# Reading the CheX Interface, One Replacement at a Time

A phenylalanine at the edge of a helix, in the company of a cysteine and two methionines, gives this target site its character. The site belongs to the chemotaxis protein CheX from a Deltaproteobacteria bacterium, and the binder is a 94-residue minibinder.

Target sequence: MEPMKALRDAISEVLETMCFMCPVPLKEPPMHPDPGEHWTVVELGFGGQQAGSLRIYFPWALAVEMANGLRGETDLIPEPEETQDVLKEVTNMVAGSLLHKLDPEARLSLHLPEVLGEIQDFNPQGALAVELEGHILLARLLWNQGGGQ

Starting binder sequence: MREERKREIKRILEEYLEEGLKKYEEGFQPKDLYNELLEEYEKLSPEDKEIFIEALAEVIRERFEGLNYYNPEERPKLYFKYAFIFLYNKLKRQ

Folding the sequences together gives this model.
């Protein structure tokens, strides 16, 4: 299976099934989605025979919406750690779905997700972009299986 | 007895989960389970509504340990876990 198709399918599955949201894949990421937007970046690595990783870039406003939906809170701003825990869980679910598609023999292991930090200005080129609840979510897959074929 | 009623509701929740898992391969979605349980909840007396929320919290805590995100046979149970969590959080806010 083509890795970017698998990533798109995994993200759509998790966002629809776990988060009850309606993602719409975009042809390309917008060049400047929102100059004031802060993005929380979560990375999950794959171990075993060859290294790879998944990075998901969550706009903070979307992250708060996801955390509130899963926590049942509507009138409070979640603590950053609570929001980060939700984002890690979403990333776990995407990685699991992704690797089931790309590594059906289960040769790779999932590492724990890590919040790399919050960023502004970054180059979105090459990222998968999905429109979701009026926001743009971005994802990058580093997939090193091609080295040996 | 209140405790006996709670045990009965927990058994019912577990039956809904088991049936939902069987139907998942046929297209039944965790959101369908969420909606069905919400409809059942709305029919309950005020006392039974409180007991339902307690039972739901206990099922969430007890029935979803140790699941492997990578295992395709366990992934539907993870999705239904989050349907229960969404429902619990919606009802708790009332």
């Amino acid at each position: 299976m083509e890795p970017m198709k698998a990533l798109r399918d995994a993200i759509s599955e998790v966002l629809e099934t776990m988060c009850f949201m309606c993602p719409v894949p975009l042809k390309e990421p917008p060049m400047h989605p929102d100059p004031g937007e802060h993005w929380t970046v979560v990375e999950l690595g794959f171990g075993g025979q060859q290294a790879g990783s998944l990075r998901i870039y969550f706009p903070w406003a979307l992250a708060v919406e996801m955390a509130n939906g899963l926590r049942g809170e509507t009138d409070l701003i979640p603590e950053p750690e609570e929001t980060q825990d939700v984002l890690k869980e979403v990333t776990n679910m995407v990685a699991g779905s992704l690797l089931h598609k790309l590594d059906p023999e289960a040769r790779l292991s999932l590492h724990l997700p890590e919040v790399l930090g919050e960023i502004q200005d970054f180059n979105p080129q090459g990222a998968l972009a999905v429109e979701l609840e009026g926001h743009i979510l971005l994802a990058r897959l580093l997939w090193n299986q091609g080295g040996g074929q | 007895m209140r405790e006996e009623r709670k045990r009965e509701i927990k058994r019912i929740l577990e039956e809904y989960l088991e049936e939902g898992l069987k139907k998942y391969e046929e297209g039944f979605q965790p959101k369908d389970l969420y909606n069905e349980l919400l409809e059942e909840y709305e029919k309950l007396s005020p006392e039974d509504k409180e007991i339902f929320i307690e039972a739901l919290a206990e099922v969430i805590r007890e029935r979803f340990e140790g699941l492997n995100y990578y295992n395709p046979e366990e992934r539907p149970k993870l999705y239904f876990k989050y349907a229960f969590i969404f429902l619990y959080n919606k009802l708790k806010r009332q």

That phenylalanine is the target's F20. Around it lie the target's M18, C19, L70 and M93, an oily surface bordered by two acids, E13 and E89. The starting binder meets it mainly with helix 2 (P30, K31, Y34) and helix 4 (R75 to R93), with Y69 reaching in from a loop. Every structure and every outcome here is computed; nothing has been measured.

Each candidate is compared with the baseline, the best design so far.

## K31→E, Y79→M and F86→R

The first candidate changes binder residue K31 on helix 2, and Y79 and F86 on helix 4. It ranks lower than the baseline. In the baseline, K31 lies against F20, Y79 hydrogen-bonds to E13 and covers V14, T17, M18 and M93, and F86 rests on C19, F20, G69 and L70. The model finds no reliable placement for the candidate, so its new contacts cannot be read. Methionine lacks tyrosine's aromatic ring, which may contribute, but the three replacements cannot be separated.

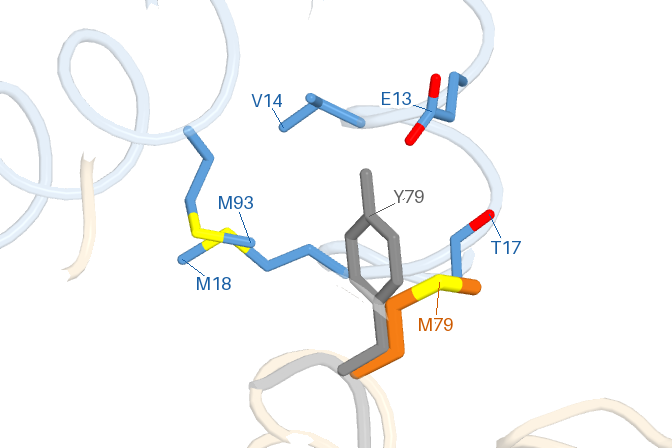
Y79→M, with the old side chain in gray, the new one in orange and target residues E13, V14, T17, M18 and M93 in blue; the variant is laid onto the baseline's pose. Here and below, any dashes link polar atoms that lie close in one sampled model; the text counts only contacts that most of the models share.

## Y70→S, P72→L and L78→Q

Here the binder's loop residue Y70 changes together with P72 and L78 on helix 4. Computed binding goes down. Y70 and P72 only graze the target, at L110 and H100, while L78 sits firmly against M93. The candidate's pose is again unreliable. Polar glutamine is probably a poorer partner for M93 than leucine, though the other two replacements may share the blame.

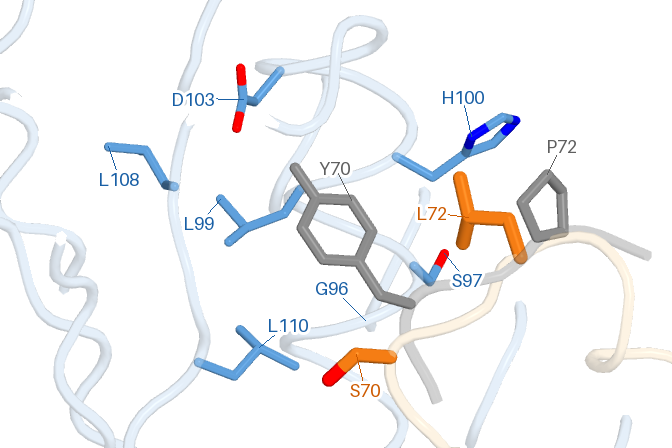
Y70→S and P72→L near target residues G96, S97, L99, H100, D103, L108 and L110, laid onto the baseline's pose.

## L78→M, A83→L and F86→Q

All three positions are on the binder's helix 4. The candidate is expected to reduce affinity. L78 starts against M93, A83 makes only slight contact with F20, and F86 covers C19, F20, G69 and L70. No trustworthy placement emerges for the new side chains, so the contacts do not show which replacement matters most.

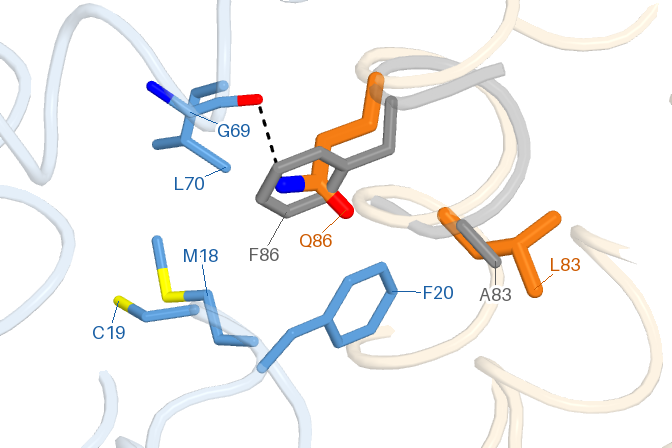
F86→Q and A83→L beside target residues M18, C19, F20, G69 and L70.

## Y70→S

This candidate replaces only the binder's loop tyrosine Y70. It ranks lower than the baseline. Y70 has just a glancing contact with L110, so there is little visible interaction to lose, and the model does not place the serine variant reliably. The contacts do not explain the result.

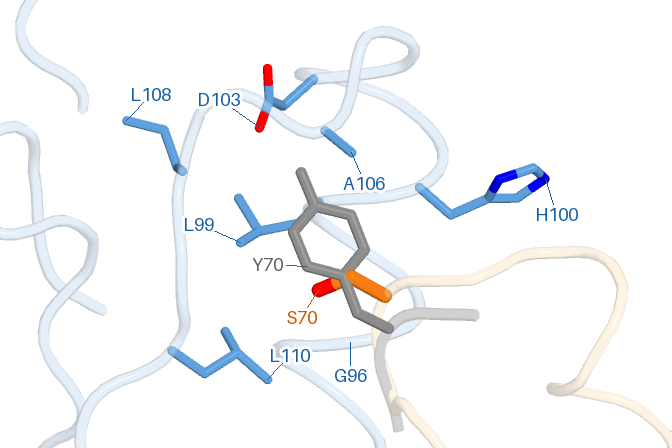
Y70→S near target residues G96, L99, H100, D103, A106, L108 and L110.

## K31→V, Y79→N and N89→H

One replacement falls on the binder's helix 2 and two on helix 4. Computed binding goes down. The baseline has K31 against F20, Y79 bonded to E13 amid V14, T17, M18 and M93, and N89 against G72. With no dependable pose, the new contacts remain unknown. Asparagine is small and has no ring, so it probably cannot fill the space Y79 occupies; the effects of V31 and H89 are not isolated.

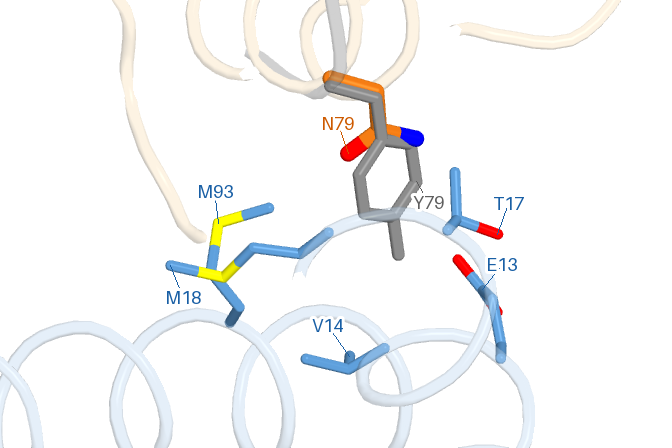
Y79→N facing target residues E13, V14, T17, M18 and M93, laid onto the baseline's pose.

## Y79→R and R93→K

Both replacements sit on the binder's helix 4. The pair is expected to reduce affinity. Y79 bridges acidic E13 and its oily neighbors, while R93 lies against T74. Arginine's positive charge might suit E13, but it brings no aromatic ring for V14, M18 and M93, a likely weakness. R93→K keeps its charge, and the unreliable pose leaves its share unclear.

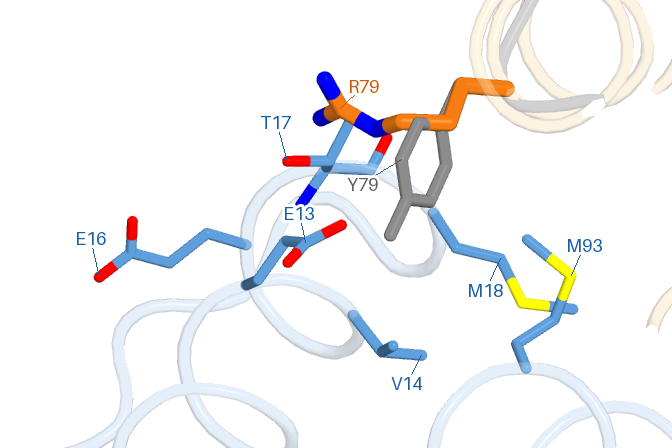
Y79→R among target residues E13, V14, E16, T17, M18 and M93, laid onto the baseline's pose.

## Y82→N

A single helix 4 tyrosine of the binder, Y82, becomes asparagine. The candidate ranks lower. Y82 covers M18 and L70 and hydrogen-bonds to E89, combining oily and polar contact in one side chain. Asparagine is polar but much smaller, so it probably cannot replace that coverage. Its pose is not reliable enough to check.

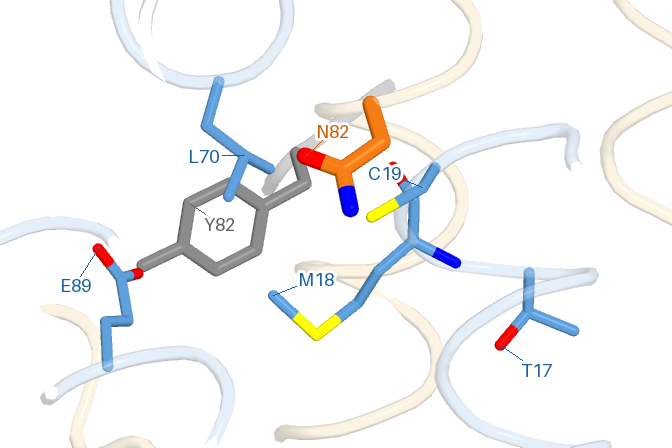
Y82→N with target residues T17, M18, C19, L70 and E89.

## P76→I

This replacement is on the binder's helix 4, at a position with no steady target contact. It ranks higher, and P76→I is carried into the new baseline. I76 makes no steady contact either, so the interface does not explain the gain. Proline fits poorly within helices, so a better-formed helix is a reasonable inference.

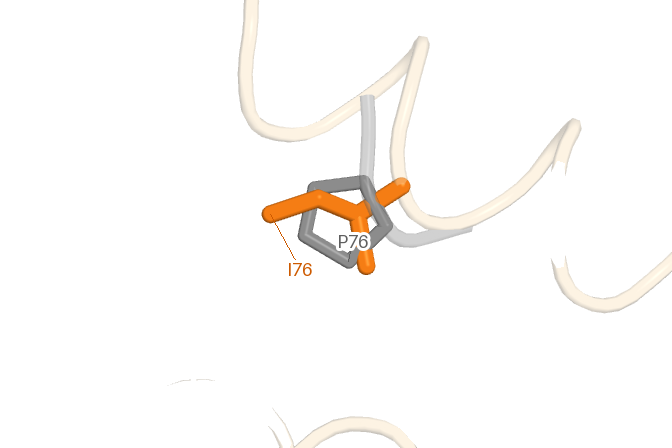
P76→I, with no target residue close enough to be drawn.

## L78→Q

The binder's L78, on helix 4, is replaced alone. Computed binding goes down. This time the pose is readable: Q78 still lies against M93, just as L78 does. The contact survives but its chemistry changes, and a polar side chain is probably less at home against methionine.

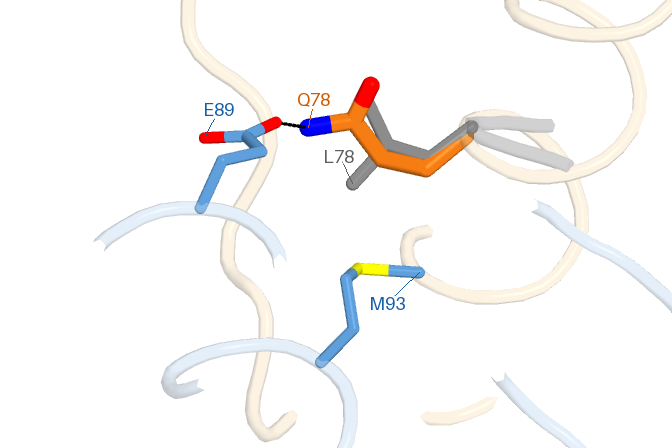
L78→Q beside target residues E89 and M93.

## R75→T, Y82→W and I85→Y

Three helix 4 positions of the binder change together. The candidate ranks far lower. In the baseline, R75 lies against M93, G96 and S97 and its side chain hydrogen-bonds to the backbone of G96; Y82 covers M18 and L70 and bonds to E89; I85 only brushes L70. The new pose is unreliable. Threonine is much shorter than arginine and probably loses reach, but W82 and Y85 could matter as much.

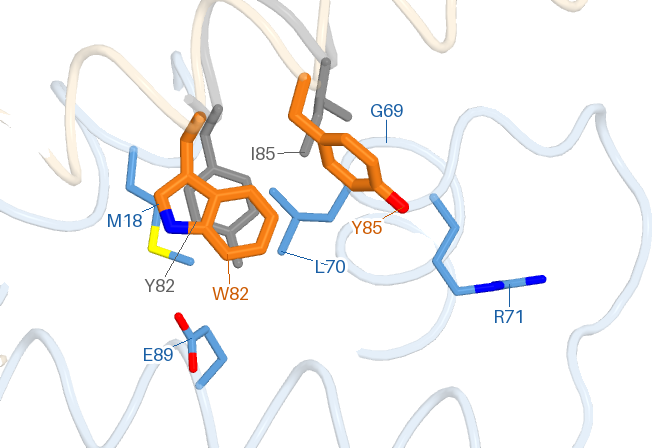
Y82→W and I85→Y near target residues M18, G69, L70, R71 and E89.

## Y70→S and F86→R

The binder's loop residue Y70 and helix 4 residue F86 change as a pair. The candidate ranks far higher, and both replacements join P76→I in the baseline. Y70 gives up contacts with L99 and A106 and hydrogen bonds to D103, leaving S70 with a slight touch on L110. R86 keeps F86's contacts with C19, F20, G69 and L70, and its side chain adds hydrogen bonds to the backbone of M18, C19 and G69. Elsewhere, R93 gains a salt bridge with E73. Arginine's length and polarity plausibly allow both kinds of contact, but the pair does not isolate either replacement.

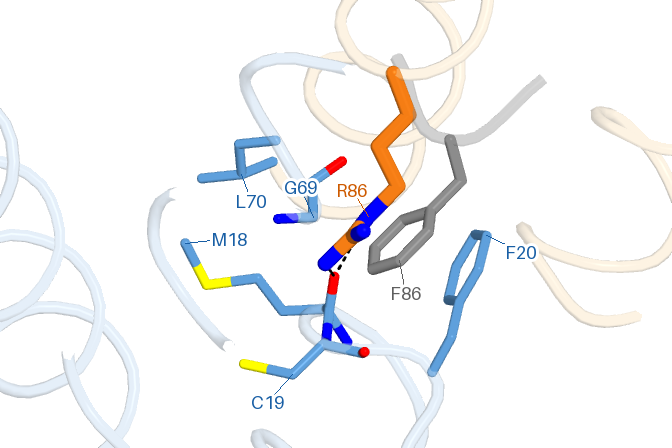
F86→R among target residues M18, C19, F20, G69 and L70.

## Q29→E, S70→D and P72→F

Two of the binder's loop positions and one on helix 4 change here. The candidate ranks about level with the baseline, which stays in place. E29 makes the same faint contact with T17 as Q29, and F72 rests on H100 as P72 does. D70 presses more closely on L110 than S70, but an acid is probably a weak match for leucine.

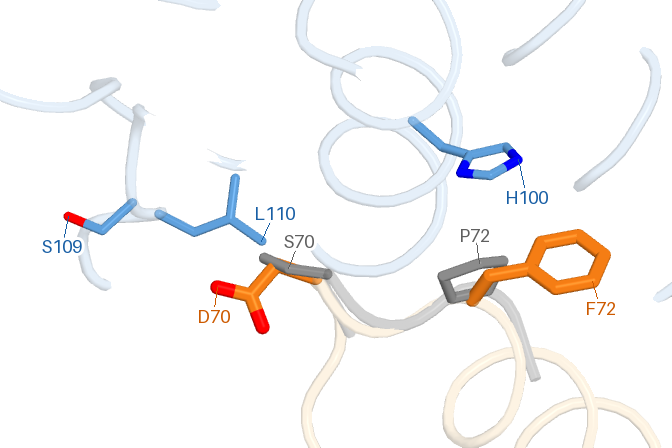
S70→D and P72→F near target residues H100, S109 and L110.

## P30→A and K31→I

These neighbors share the binder's helix 2. Together they are expected to reduce affinity greatly. P30 sits firmly against T17, whereas A30 only skims T17 and F20. I31 keeps K31's contact with F20. Alanine's smaller size probably weakens the grip on T17, although the loss of lysine's charge may also count.

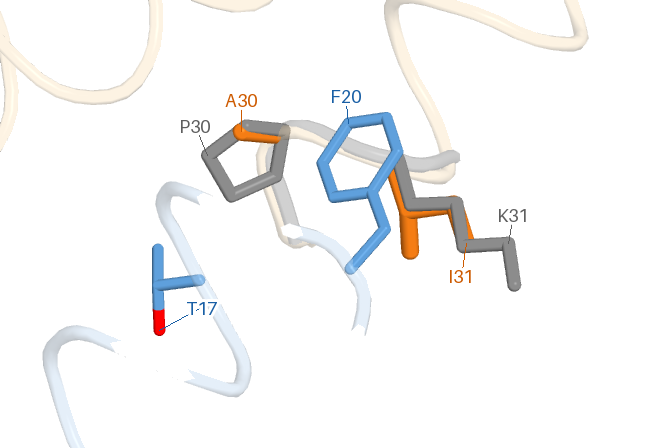
P30→A and K31→I beside target residues T17 and F20.

## P72→L, R75→F and I85→V

All three replacements are on the binder's helix 4. The candidate ranks higher, and all three enter the baseline with P76→I, Y70→S and F86→R. L72 keeps P72's contact with H100, and V85 still only brushes L70. F75 gives up R75's hydrogen bond to the backbone of G96 but retains M93, G96 and S97 and adds H100. An aromatic ring plausibly suits M93 and H100. Q29 also gains a hydrogen bond to T17, and Y69's backbone gains one to H100. No single replacement can claim the gain.

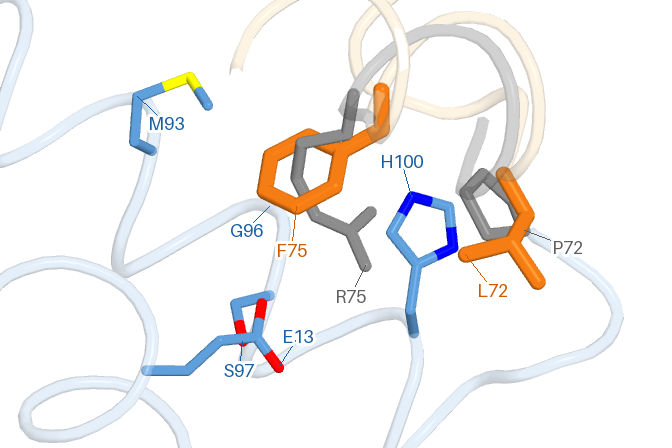
R75→F and P72→L near target residues E13, M93, G96, S97 and H100.

## Y82→N on the Updated Baseline

The binder's helix 4 tyrosine Y82 again becomes asparagine, now in the changed surroundings. The candidate ranks far lower. Y82 still covers M18 and L70 and bonds to E89, and the asparagine variant still has no dependable pose. As before, the smaller side chain probably cannot supply the lost coverage.

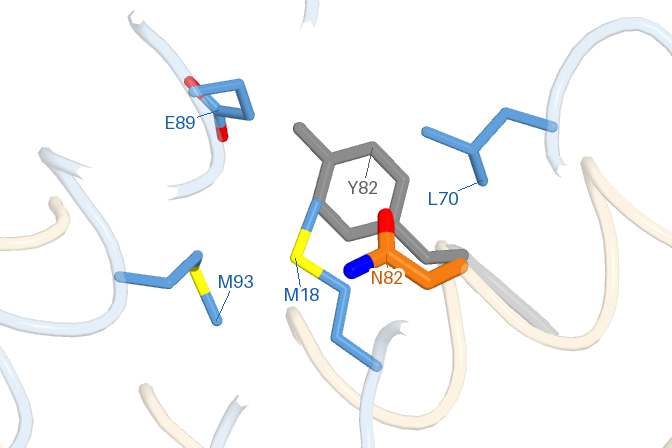
Y82→N near target residues M18, L70, E89 and M93, laid onto the baseline's pose.

## E65→S and Y79→M

One replacement is in a binder loop, at E65, and the other is on helix 4, at Y79. Computed binding goes down sharply. Neither E65 nor S65 has a steady target contact. M79 retains contact with E13 but loses the hydrogen bond and V14, T17, M18 and M93. The whole pose shifts, costing the contacts of Q29 and P30 with T17 and R86's bond to the backbone of M18. Loss of the aromatic ring is a likely factor, though the pair leaves some doubt.

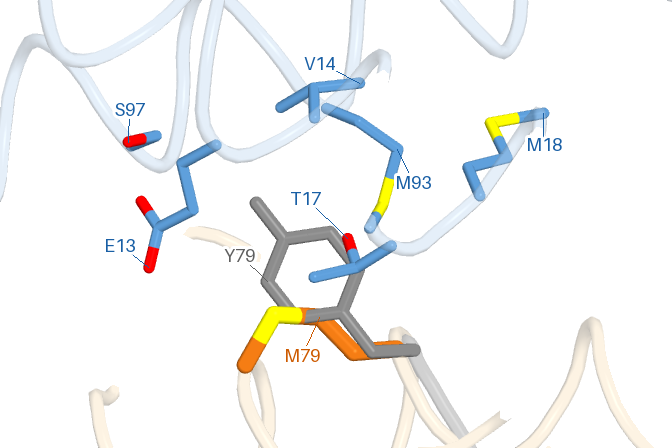
Y79→M with target residues E13, V14, T17, M18, M93 and S97.

## The Best Design

The best design overall carries P76→I, Y70→S, F86→R, P72→L, R75→F and I85→V, and ranks far above the start.

Final binder sequence: MREERKREIKRILEEYLEEGLKKYEEGFQPKDLYNELLEEYEKLSPEDKEIFIEALAEVIRERFEGLNYSNLEEFIKLYFKYAFVRLYNKLKRQ

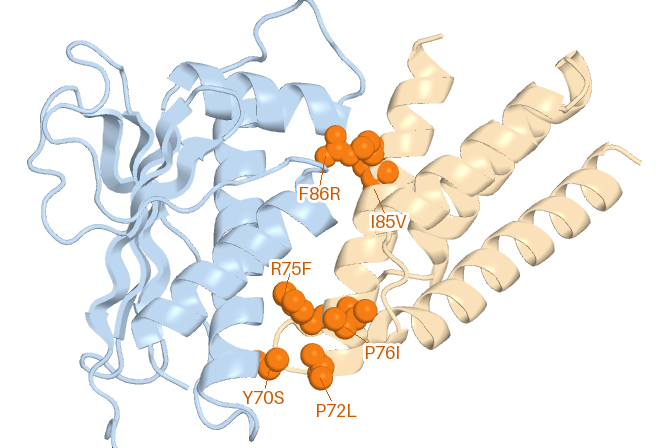
The whole final complex, with the target in pale blue, the binder in pale orange and the side chains that differ from the start as orange spheres.

## What This Target Wants from a Binder

The predictions favor helix 4 as the core of the interface. Position 82 wants tyrosine, which covers M18 and L70 while bonding to E89; asparagine fares worse in both settings. Tyrosine also looks best at 79, beside E13 and M93, although methionine, asparagine and arginine were tried there only alongside other changes. Position 78 favors an oily leucine against M93, since glutamine alone ranks lower.

At 86, a long side chain that can both cover the surface and bond to backbone looks promising. Arginine appears in a much stronger pair, but also in a weaker trio, so its value may depend on its surroundings. Phenylalanine at 75 and leucine at 72 suit the M93 and H100 region, with credit shared among three replacements. R93 is worth keeping for its salt bridge with E73.

On helix 2, the predictions favor keeping P30 against T17 and K31 against F20, though their separate roles are unresolved. Position 76 shows that a residue without target contact can still matter. Position 70 counsels caution: serine ranks lower alone at the start, yet belongs to the best design. Above all, avoid trading the tyrosines at 79 and 82 for side chains without a ring.